Student: The site on this target, the UPF0147 protein ENF95_01535, includes its only tryptophan, set in a helix among polar and hydrophobic neighbours. The binder is an antibody Fv.

The target sequence is: MDIETIIQALSQIKDDRTVPKNIRASCEECIKDLQNENEELSVRINACISTLDEVSNDPNIPSYTRTQIWNIVSMLEALQHSS

The starting heavy and light chains are: VH: QVQLVQSGAEVKKPGSSVKVSCKASGGTSGSNPVSWVRQAPGQGLEWMGWINTLRGITNYAQKFQGRVIITADESSNTAYMELNSLKSEDTAVYYCAKGMLELIDIKTIRVILPLDIWGQGTMVTVSS VL: DIVLTQTPLSLPVSLGDQASISCRSSQSLLLSDGNSALHWYLQKPGQSPKLLIYKASNRFSGVPDRFSGSGSGTDFTLKISRVEAEDLGVYFCSQLDLDRPGTFGAGTKLELK

A model of the two together, with the target as the first chain:
């Protein structure tokens, strides 16, 4: 499992028209953060996790999207700990 | 290498509760996610639930819904499983295990959780 | 819940034999990308279970190549090409992902004749 796979997963949410605009925009911002090769990977992952944590608490998030966000966070945490 | 070390064996009376701990060591952060699996004497394995130890998000097997509480303390790299209203049939070895994560469907964002690291097990005996 | 049915429940062998263990799922474990979410574990006497095979056919790190997994959807097989003494114990199939409650088969005890 690698960072490109996580970016593809985020893109599924970003492009899902049933997902509110602010949540889609947050996923796009995570993609940009993860692609910022000027930062260390751990910094990129932590920035994305922080954004997704806020998104998961949004009262308008669809239930299926919250589950997808949690799965992505789990993958990011595993990637960070595998170095 | 991450290792999972569980609390010691317990003897409990029916109607009481038990709380088993699972401490991750040898890693920089705790295991995530952590699953709990039990095995009654001479029986097979039974999955109880898992926790995302950083977010506190849980998923419980329906059989244990309402009786099991899985928690985590990130600062001590420890997960806990509490089982309430114990009966004699809850006598078992209780394992914690760490799952290895792999994305298996990009479109639905489905993630598998094979259990690659297991604790040593904790025997809980419920005497009738 | 998904029921996993293993056969046989007991498999007596001599060392060097080929062994074959079956797991059948009550529902398809096939995912939209063609993978199957079926895993195999070995539990040796007095030990915790250990992961052998994940996603039906992928050997976990350090697992000898005499172990192979196959199958898709509802029917899965674990094969051991030449049984060694360290392979004795109980084999479990399992399904587990982040979205669905996990389940295990009843186990197959691989033992000496």
């Amino acid at each position: 499992m690698d960072i490109e796979t996580i970016i593809q997963a985020l893109s599924q949410i970003k492009d899902d028209r049933t997902v509110p605009k602010n949540i889609r925009a947050s996923c796009e911002e995570c993609i940009k953060d993860l692609q910022n090769e000027n930062e260390e990977l751990s910094v990129r992952i932590n920035a994305c996790i922080s954004t997704l944590d806020e998104v998961s608490n949004d009262p308008n998030i669809p239930s299926y999207t919250r589950t997808q966000i949690w799965n992505i966070v789990s993958m990011l945490e595993a990637l960070q700990h595998s170095s | 290498q991450v290792q999972l070390v569980q609390s010691g064996a317990e003897v409990k009376k029916p109607g009481s509760s038990v709380k088993v701990s699972c401490k991750a060591s040898g890693g920089t952060s705790g295991s995530n996610p952590v699953s709990w699996v039990r095995q009654a004497p001479g029986q097979g394995l039974e999955w109880m639930g898992w926790i995302n130890t950083l977010r506190g998000i849980t998923n419980y097997a329906q059989k244990f819904q309402g009786r099991v509480i899985i928690t985590a303390d990130e600062s001590s790299n420890t997960a806990y499983m509490e089982l309430n209203s114990l009966k004699s049939e809850d006598t078992a070895v209780y394992y914690c295990a760490k799952g290895m994560l792999e994305l298996i469907d990009i479109k639905t964002i489905r993630v598998i959780l094979p259990l690659d690291i297991w604790g040593q097990g904790t025997m809980v005996t419920v005497s009738s | 819940d998904i029921v996993l049915t293993q056969t046989p429940l007991s498999l007596p062998v001599s060392l060097g034999d080929q062994a074959s263990i079956s797991c059948r799922s009550s529902q398809s474990l096939l995912l939209s990308d063609g993978n199957s979410a079926l895993h195999w574990y070995l539990q040796k006497p007095g030990q915790s279970p250990k992961l052998l095979i994940y996603k039906a056919s992928n050997r976990f790190s350090g697992v000898p190549d005499r172990f192979s997994g196959s199958g898709s959807g509802t029917d899965f097989t674990l094969k051991i090409s030449r049984v060694e003494a360290e392979d004795l114990g109980v084999y479990f199939c399992s399904q587990l992902d982040l979205d669905r409650p996990g389940t295990f088969g009843a186990g197959t005890k691989l033992e000496l004749k």

How does the antibody meet that tryptophan and its surroundings?

Tutor: All the structures and outcomes here come from computation rather than experiment. Numbering runs sequentially along each chain, with no antibody scheme. Binder residues are marked heavy or light, and unmarked ones belong to the target.

The tryptophan, W70, lies against heavy I57. Nearby, heavy R55 forms salt bridges with D53 and E77, and heavy N52 hydrogen-bonds to S74 and E77. CDR-H3 spreads heavy L103, heavy I106, heavy I109 and heavy V111 over a helical surface that includes A9, I13, I72 and M75. Light L98 and light D99 both meet N71.

Student: What does heavy N32S do in the first round?

Tutor: It is predicted to be harmless, ranking about level with the start, which stays the incumbent, our best design so far. Neither side chain at this CDR-H1 position keeps hold of the target. Neighbouring heavy S31 gains contact with H81, to no evident benefit.

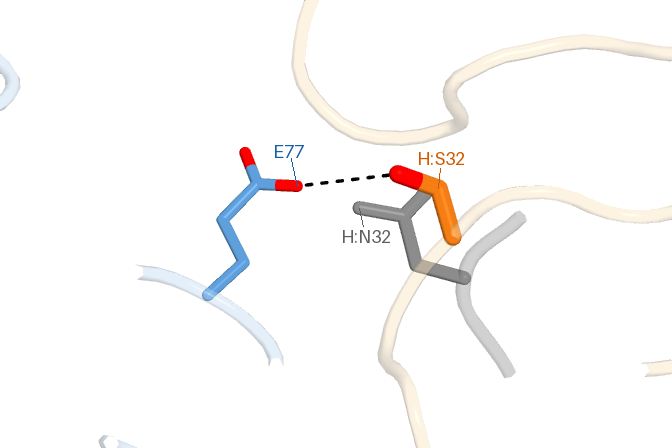
Heavy N32S is shown near target E77, with the old side chain gray, the new one orange and the target blue. The close-ups each come from a single predicted structure, whose polar contacts are dashed; the description keeps to bonds found in a majority of the models.

Student: What about heavy M100K with heavy P114L?

Tutor: The pair ranks better and enters the incumbent. Neither CDR-H3 position has a stable target contact before or after, though light D99 now rests against T67. Replacing proline frees the backbone, so the loop may settle differently, but the effects of the two mutations cannot be separated.

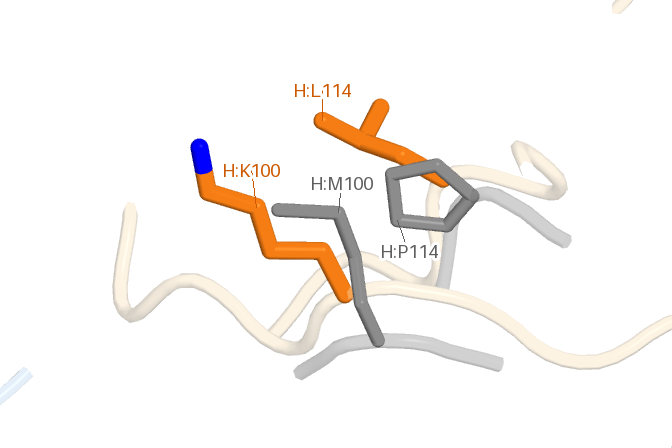
Heavy M100K and heavy P114L are shown, with no target residue near enough to draw.

Student: How does heavy P33I fare?

Tutor: It is predicted to be helpful and is kept. The CDR-H1 proline has no lasting contact, whereas isoleucine grazes S74, and heavy I109 loses its contact with Q12. That exchange hardly explains the gain, which may instead reflect loop shape.

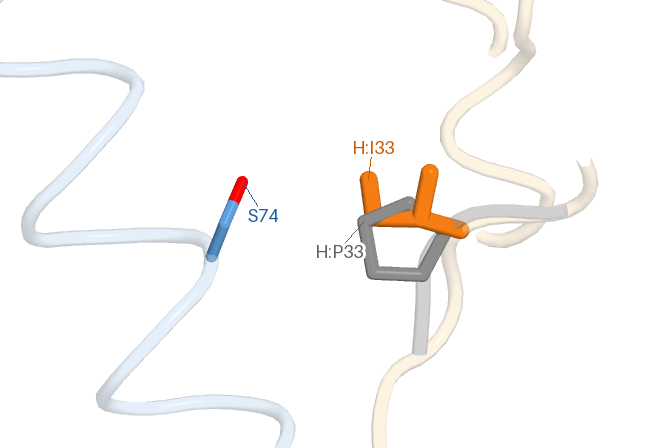
Heavy P33I is shown beside target S74.

Student: And light S36N?

Tutor: This ranks better too, giving a new incumbent. Neither serine nor asparagine engages the target from this CDR-L1 position, but heavy I109 regains Q12, which suggests an indirect effect.

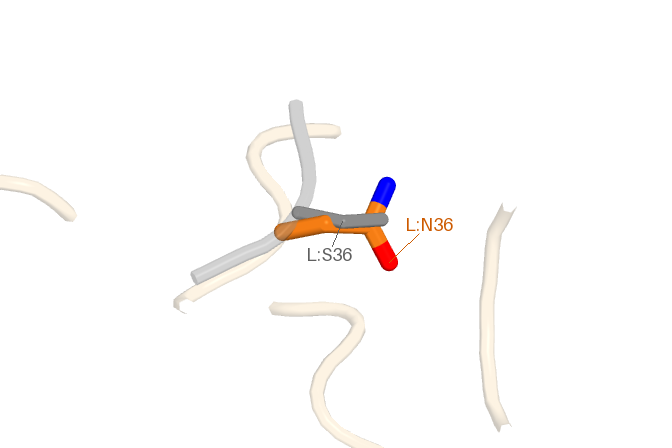
Light S36N is shown, with no target residue in drawing range.

Student: What comes of heavy S29I and heavy I33Y?

Tutor: The ranking is about the same, so neither is adopted. In CDR-H1, heavy Y33 presses against S74 and hydrogen-bonds to it, while heavy I29 loses serine's faint touch on H81. Heavy S31 picks up H81, but heavy N52 loses its bond to E77 and heavy R55 leaves V73. The gains and losses may cancel.

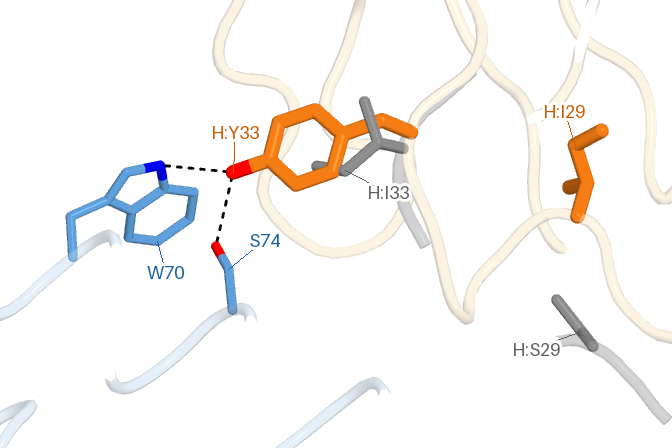
Heavy I33Y and heavy S29I are shown with target W70 and S74.

Student: What does heavy L101V do alone?

Tutor: It is predicted to be harmless, with no clear gain, and the incumbent stands. This CDR-H3 residue trades leucine's contact with S74 for valine's with M75, so either aliphatic side chain seems to fit.

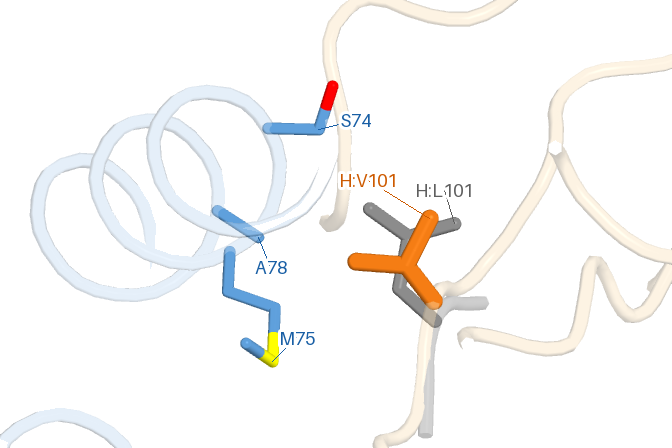
Heavy L101V is shown with target S74, M75 and A78.

Student: How about heavy S31T, heavy N52I and light L98A?

Tutor: That design ranks far worse and is dropped. Heavy T31 lies against E77, where serine only brushes A78. In CDR-H2, heavy I52 cannot make asparagine's hydrogen bond to E77 and merely skims W70, S74 and E77. In CDR-L3, light A98 scarcely reaches N71, which leucine covers. The lost bond and the lost packing are both plausible causes.

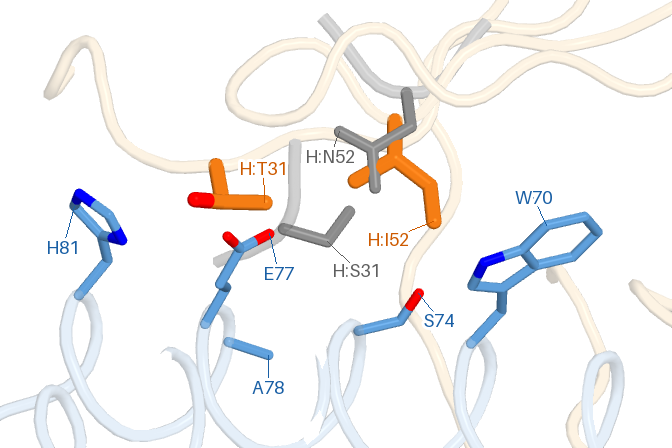
Heavy N52I and heavy S31T are shown with target W70, S74, E77, A78 and H81.

Student: What happens with heavy I33V, heavy N52T and heavy I57V?

Tutor: Together they are predicted to be harmless, though they do not displace the incumbent. Heavy V33 loses the faint touch on S74, heavy T52 swaps the E77 bond for a graze of S74, and heavy V57 lets go of W70. Heavy R55 gives up its D53 salt bridge and hydrogen-bonds to S74. The contacts do not explain why so much loss is tolerated, but they caution against blaming the previous round on the E77 bond alone.

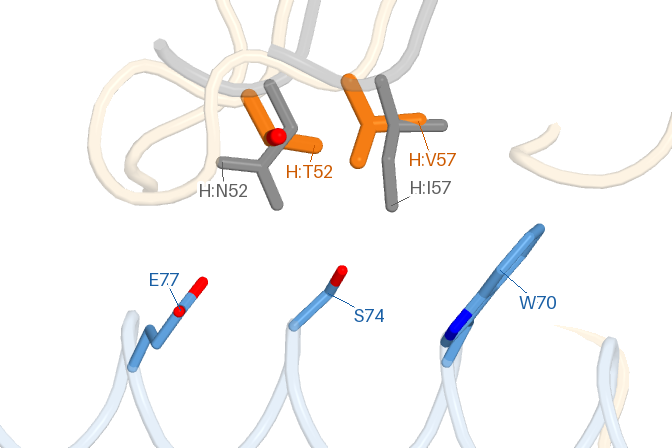
Heavy N52T and heavy I57V are shown with target W70, S74 and E77.

Student: And heavy G30S, heavy L54Y and heavy V111I?

Tutor: They rank worse and are set aside. The partners stay the same: heavy S30 brushes A78, heavy Y54 lies on E77, and heavy I111 sits against N71 and M75. Every side chain grows, so crowding is possible, but the contacts reveal no cause.

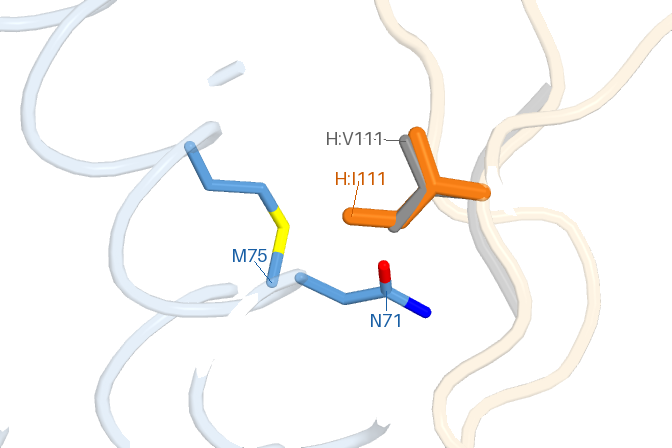
Heavy V111I is shown with target N71 and M75.

Student: What if heavy L54Y comes with heavy S29W and heavy I106L?

Tutor: The design ranks level with the incumbent, which stays. Heavy W29 rests on H81, which serine only grazes, and heavy L106 adds A9 to the contacts with Q8 and Q12. Heavy Y54 again meets E77, so tyrosine is tolerated there in this company. Extra contact does not necessarily raise the ranking.

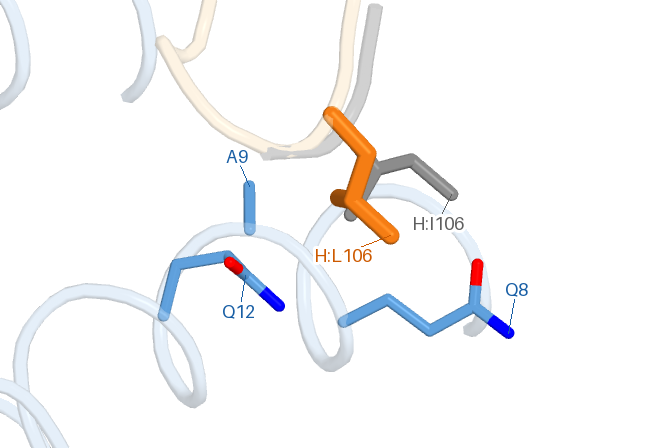
Heavy I106L is shown with target Q8, A9 and Q12.

Student: Where do heavy L54M, heavy L101Y and light L98A lead?

Tutor: The combination is predicted to be very harmful and is not kept. Heavy M54 retains E77, heavy Y101 adds a hydrogen bond to its S74 contact, and light D99 gains T67. However, light A98 largely loses N71, heavy N52 loses its E77 bond, and heavy R55 leaves V73. Both rounds containing light L98A fall steeply, which casts suspicion on it, although neither isolates it.

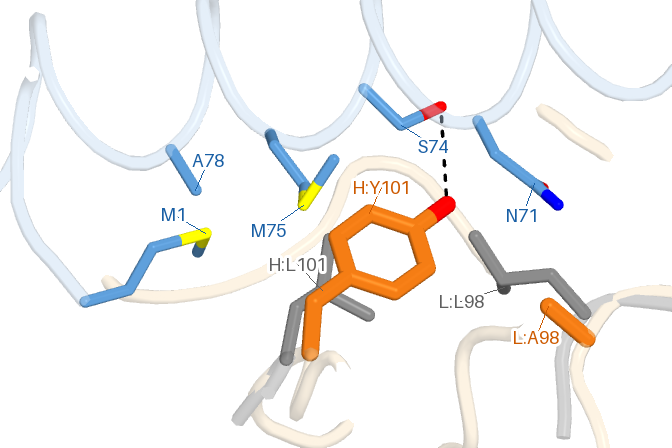
Heavy L101Y and light L98A are shown with target M1, N71, S74, M75 and A78.

Student: What about heavy T108S with light D99Y?

Tutor: It ranks worse, leaving the incumbent in place. Heavy S108 in CDR-H3 preserves the hydrogen bond to Q68, which uses the backbone. Light Y99 spreads over T67, W70 and N71, but aspartate's hydrogen bond to N71 disappears, as does the contact of light L98 with N71. The ring may be disrupting a specific fit around that amide.

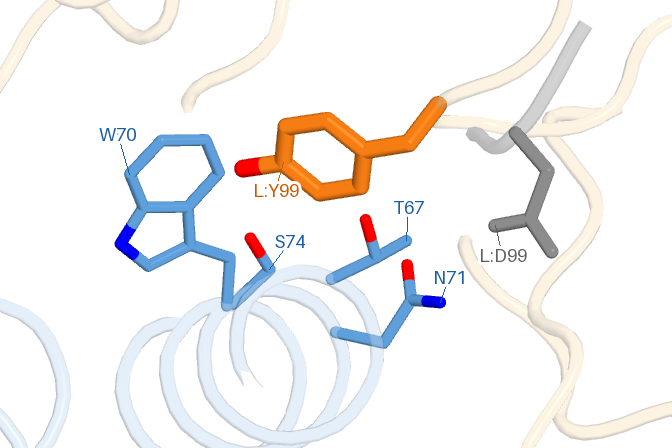
Light D99Y is shown with target T67, W70, N71 and S74.

Student: How do heavy I106V, heavy I109S and heavy V111Y turn out?

Tutor: They rank far worse and are discarded. The antibody can no longer be placed reliably on the target, so its new contacts are unknown. In the incumbent, heavy I106 meets Q8 and Q12, heavy V111 meets N71 and M75, and heavy I109 nestles among A9, Q12, I13, Q68 and I72, with a backbone hydrogen bond to N71. Serine would probably leave that largely hydrophobic niche unfilled, and tyrosine may not fit valine's space, but no single mutation can be blamed.

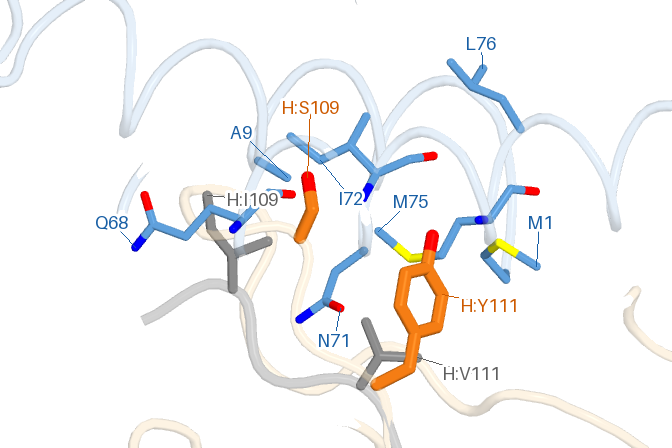
Heavy I109S and heavy V111Y are laid onto the earlier design's pose, with target M1, A9, Q68, N71, I72, M75 and L76.

Student: And heavy L54V, heavy L101V and light L31Y?

Tutor: This set is predicted to be helpful, and all three join the incumbent. Heavy V54 eases away from E77, heavy V101 shifts from S74 to M75, and light Y31 in CDR-L1, like the leucine before it, has no stable contact. Meanwhile heavy N32 settles against E77, heavy T28 meets H81, and the backbone of heavy G30 hydrogen-bonds to H81. The smaller heavy V54 may make room for CDR-H1. Since heavy L101V alone is neutral, the gain probably needs at least one of its companions.

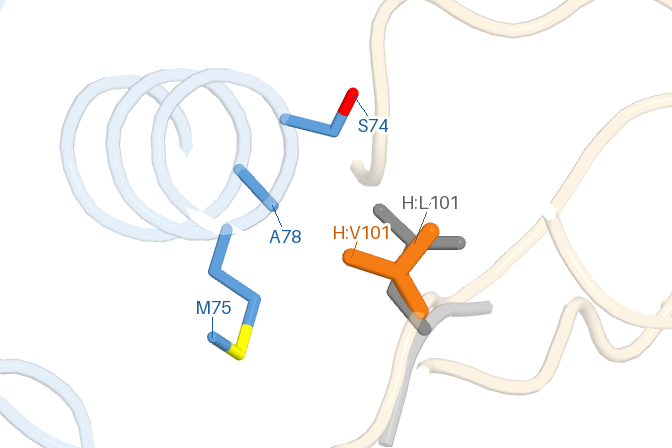
Heavy L101V is shown beside target S74, M75 and A78.

Student: What do heavy N32P, heavy L103F and light L98F do?

Tutor: They are predicted to be harmful, so the incumbent holds. Heavy F103 adds I6 and A9 to T5 and M75, light F98 adds S74 to N71, and heavy I106 trades Q12 for T5. Heavy P32 still touches E77 but cannot donate asparagine's hydrogen bond, and the bond from heavy G30 to H81 goes too. These polar losses may outweigh the added packing.

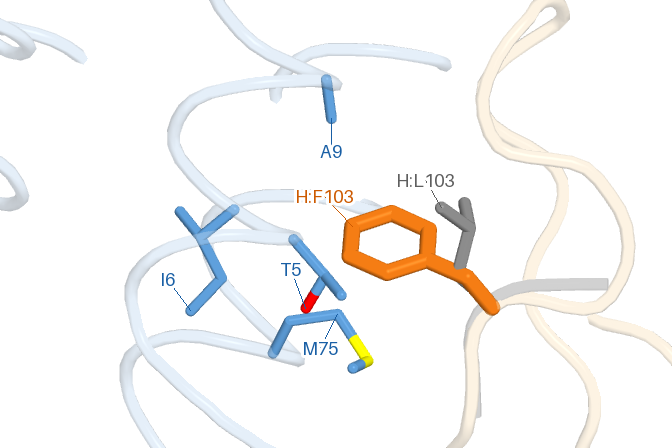
Heavy L103F is shown with target T5, I6, A9 and M75.

Student: Which design is best overall?

Tutor: The one from round fourteen, which ranks far better than the start and has a confidently predicted interface. Its heavy chain carries P33I, L54V, M100K, L101V and P114L, and its light chain L31Y and S36N.

Its sequences are: VH: QVQLVQSGAEVKKPGSSVKVSCKASGGTSGSNIVSWVRQAPGQGLEWMGWINTVRGITNYAQKFQGRVIITADESSNTAYMELNSLKSEDTAVYYCAKGKVELIDIKTIRVILLLDIWGQGTMVTVSS VL: DIVLTQTPLSLPVSLGDQASISCRSSQSLLYSDGNNALHWYLQKPGQSPKLLIYKASNRFSGVPDRFSGSGSGTDFTLKISRVEAEDLGVYFCSQLDLDRPGTFGAGTKLELK

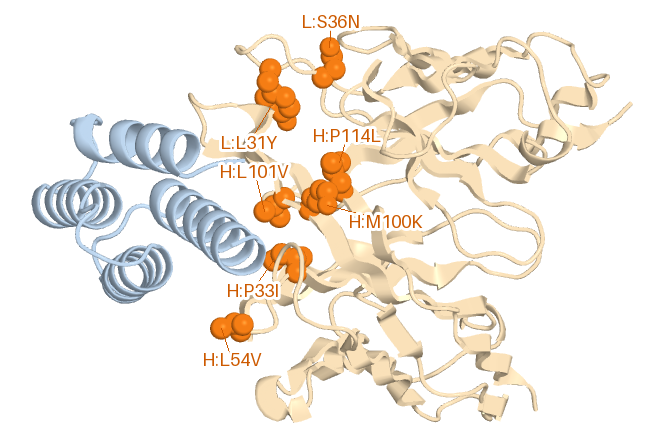
The whole final complex is shown with the target pale blue, the binder pale orange and the side chains that differ from the start as orange spheres.

Student: So what does this target want from a binder?

Tutor: The predictions favor an aliphatic CDR-H3 face: heavy I109 among A9, I13 and I72, heavy I106 along Q8 and Q12, and heavy V101, heavy L103 and heavy V111 around M75. They also favor surrounding N71 with leucine at light 98 and hydrogen bonds from light D99 and the heavy I109 backbone. Acidic E77 is matched by the donors heavy N32 and heavy N52 and by positive heavy R55, while CDR-H1 holds H81. The contacts of heavy I57 with W70 and heavy R55 with D53 look more negotiable.

Although the evidence comes from combined mutations, the predictions argue against alanine at light 98, tyrosine at light 99, proline at heavy 32, a small polar residue at heavy 109 and extra bulk at heavy 111. They favor leaving that core intact and adjusting the loop residues around it, including those that make little or no contact with the target.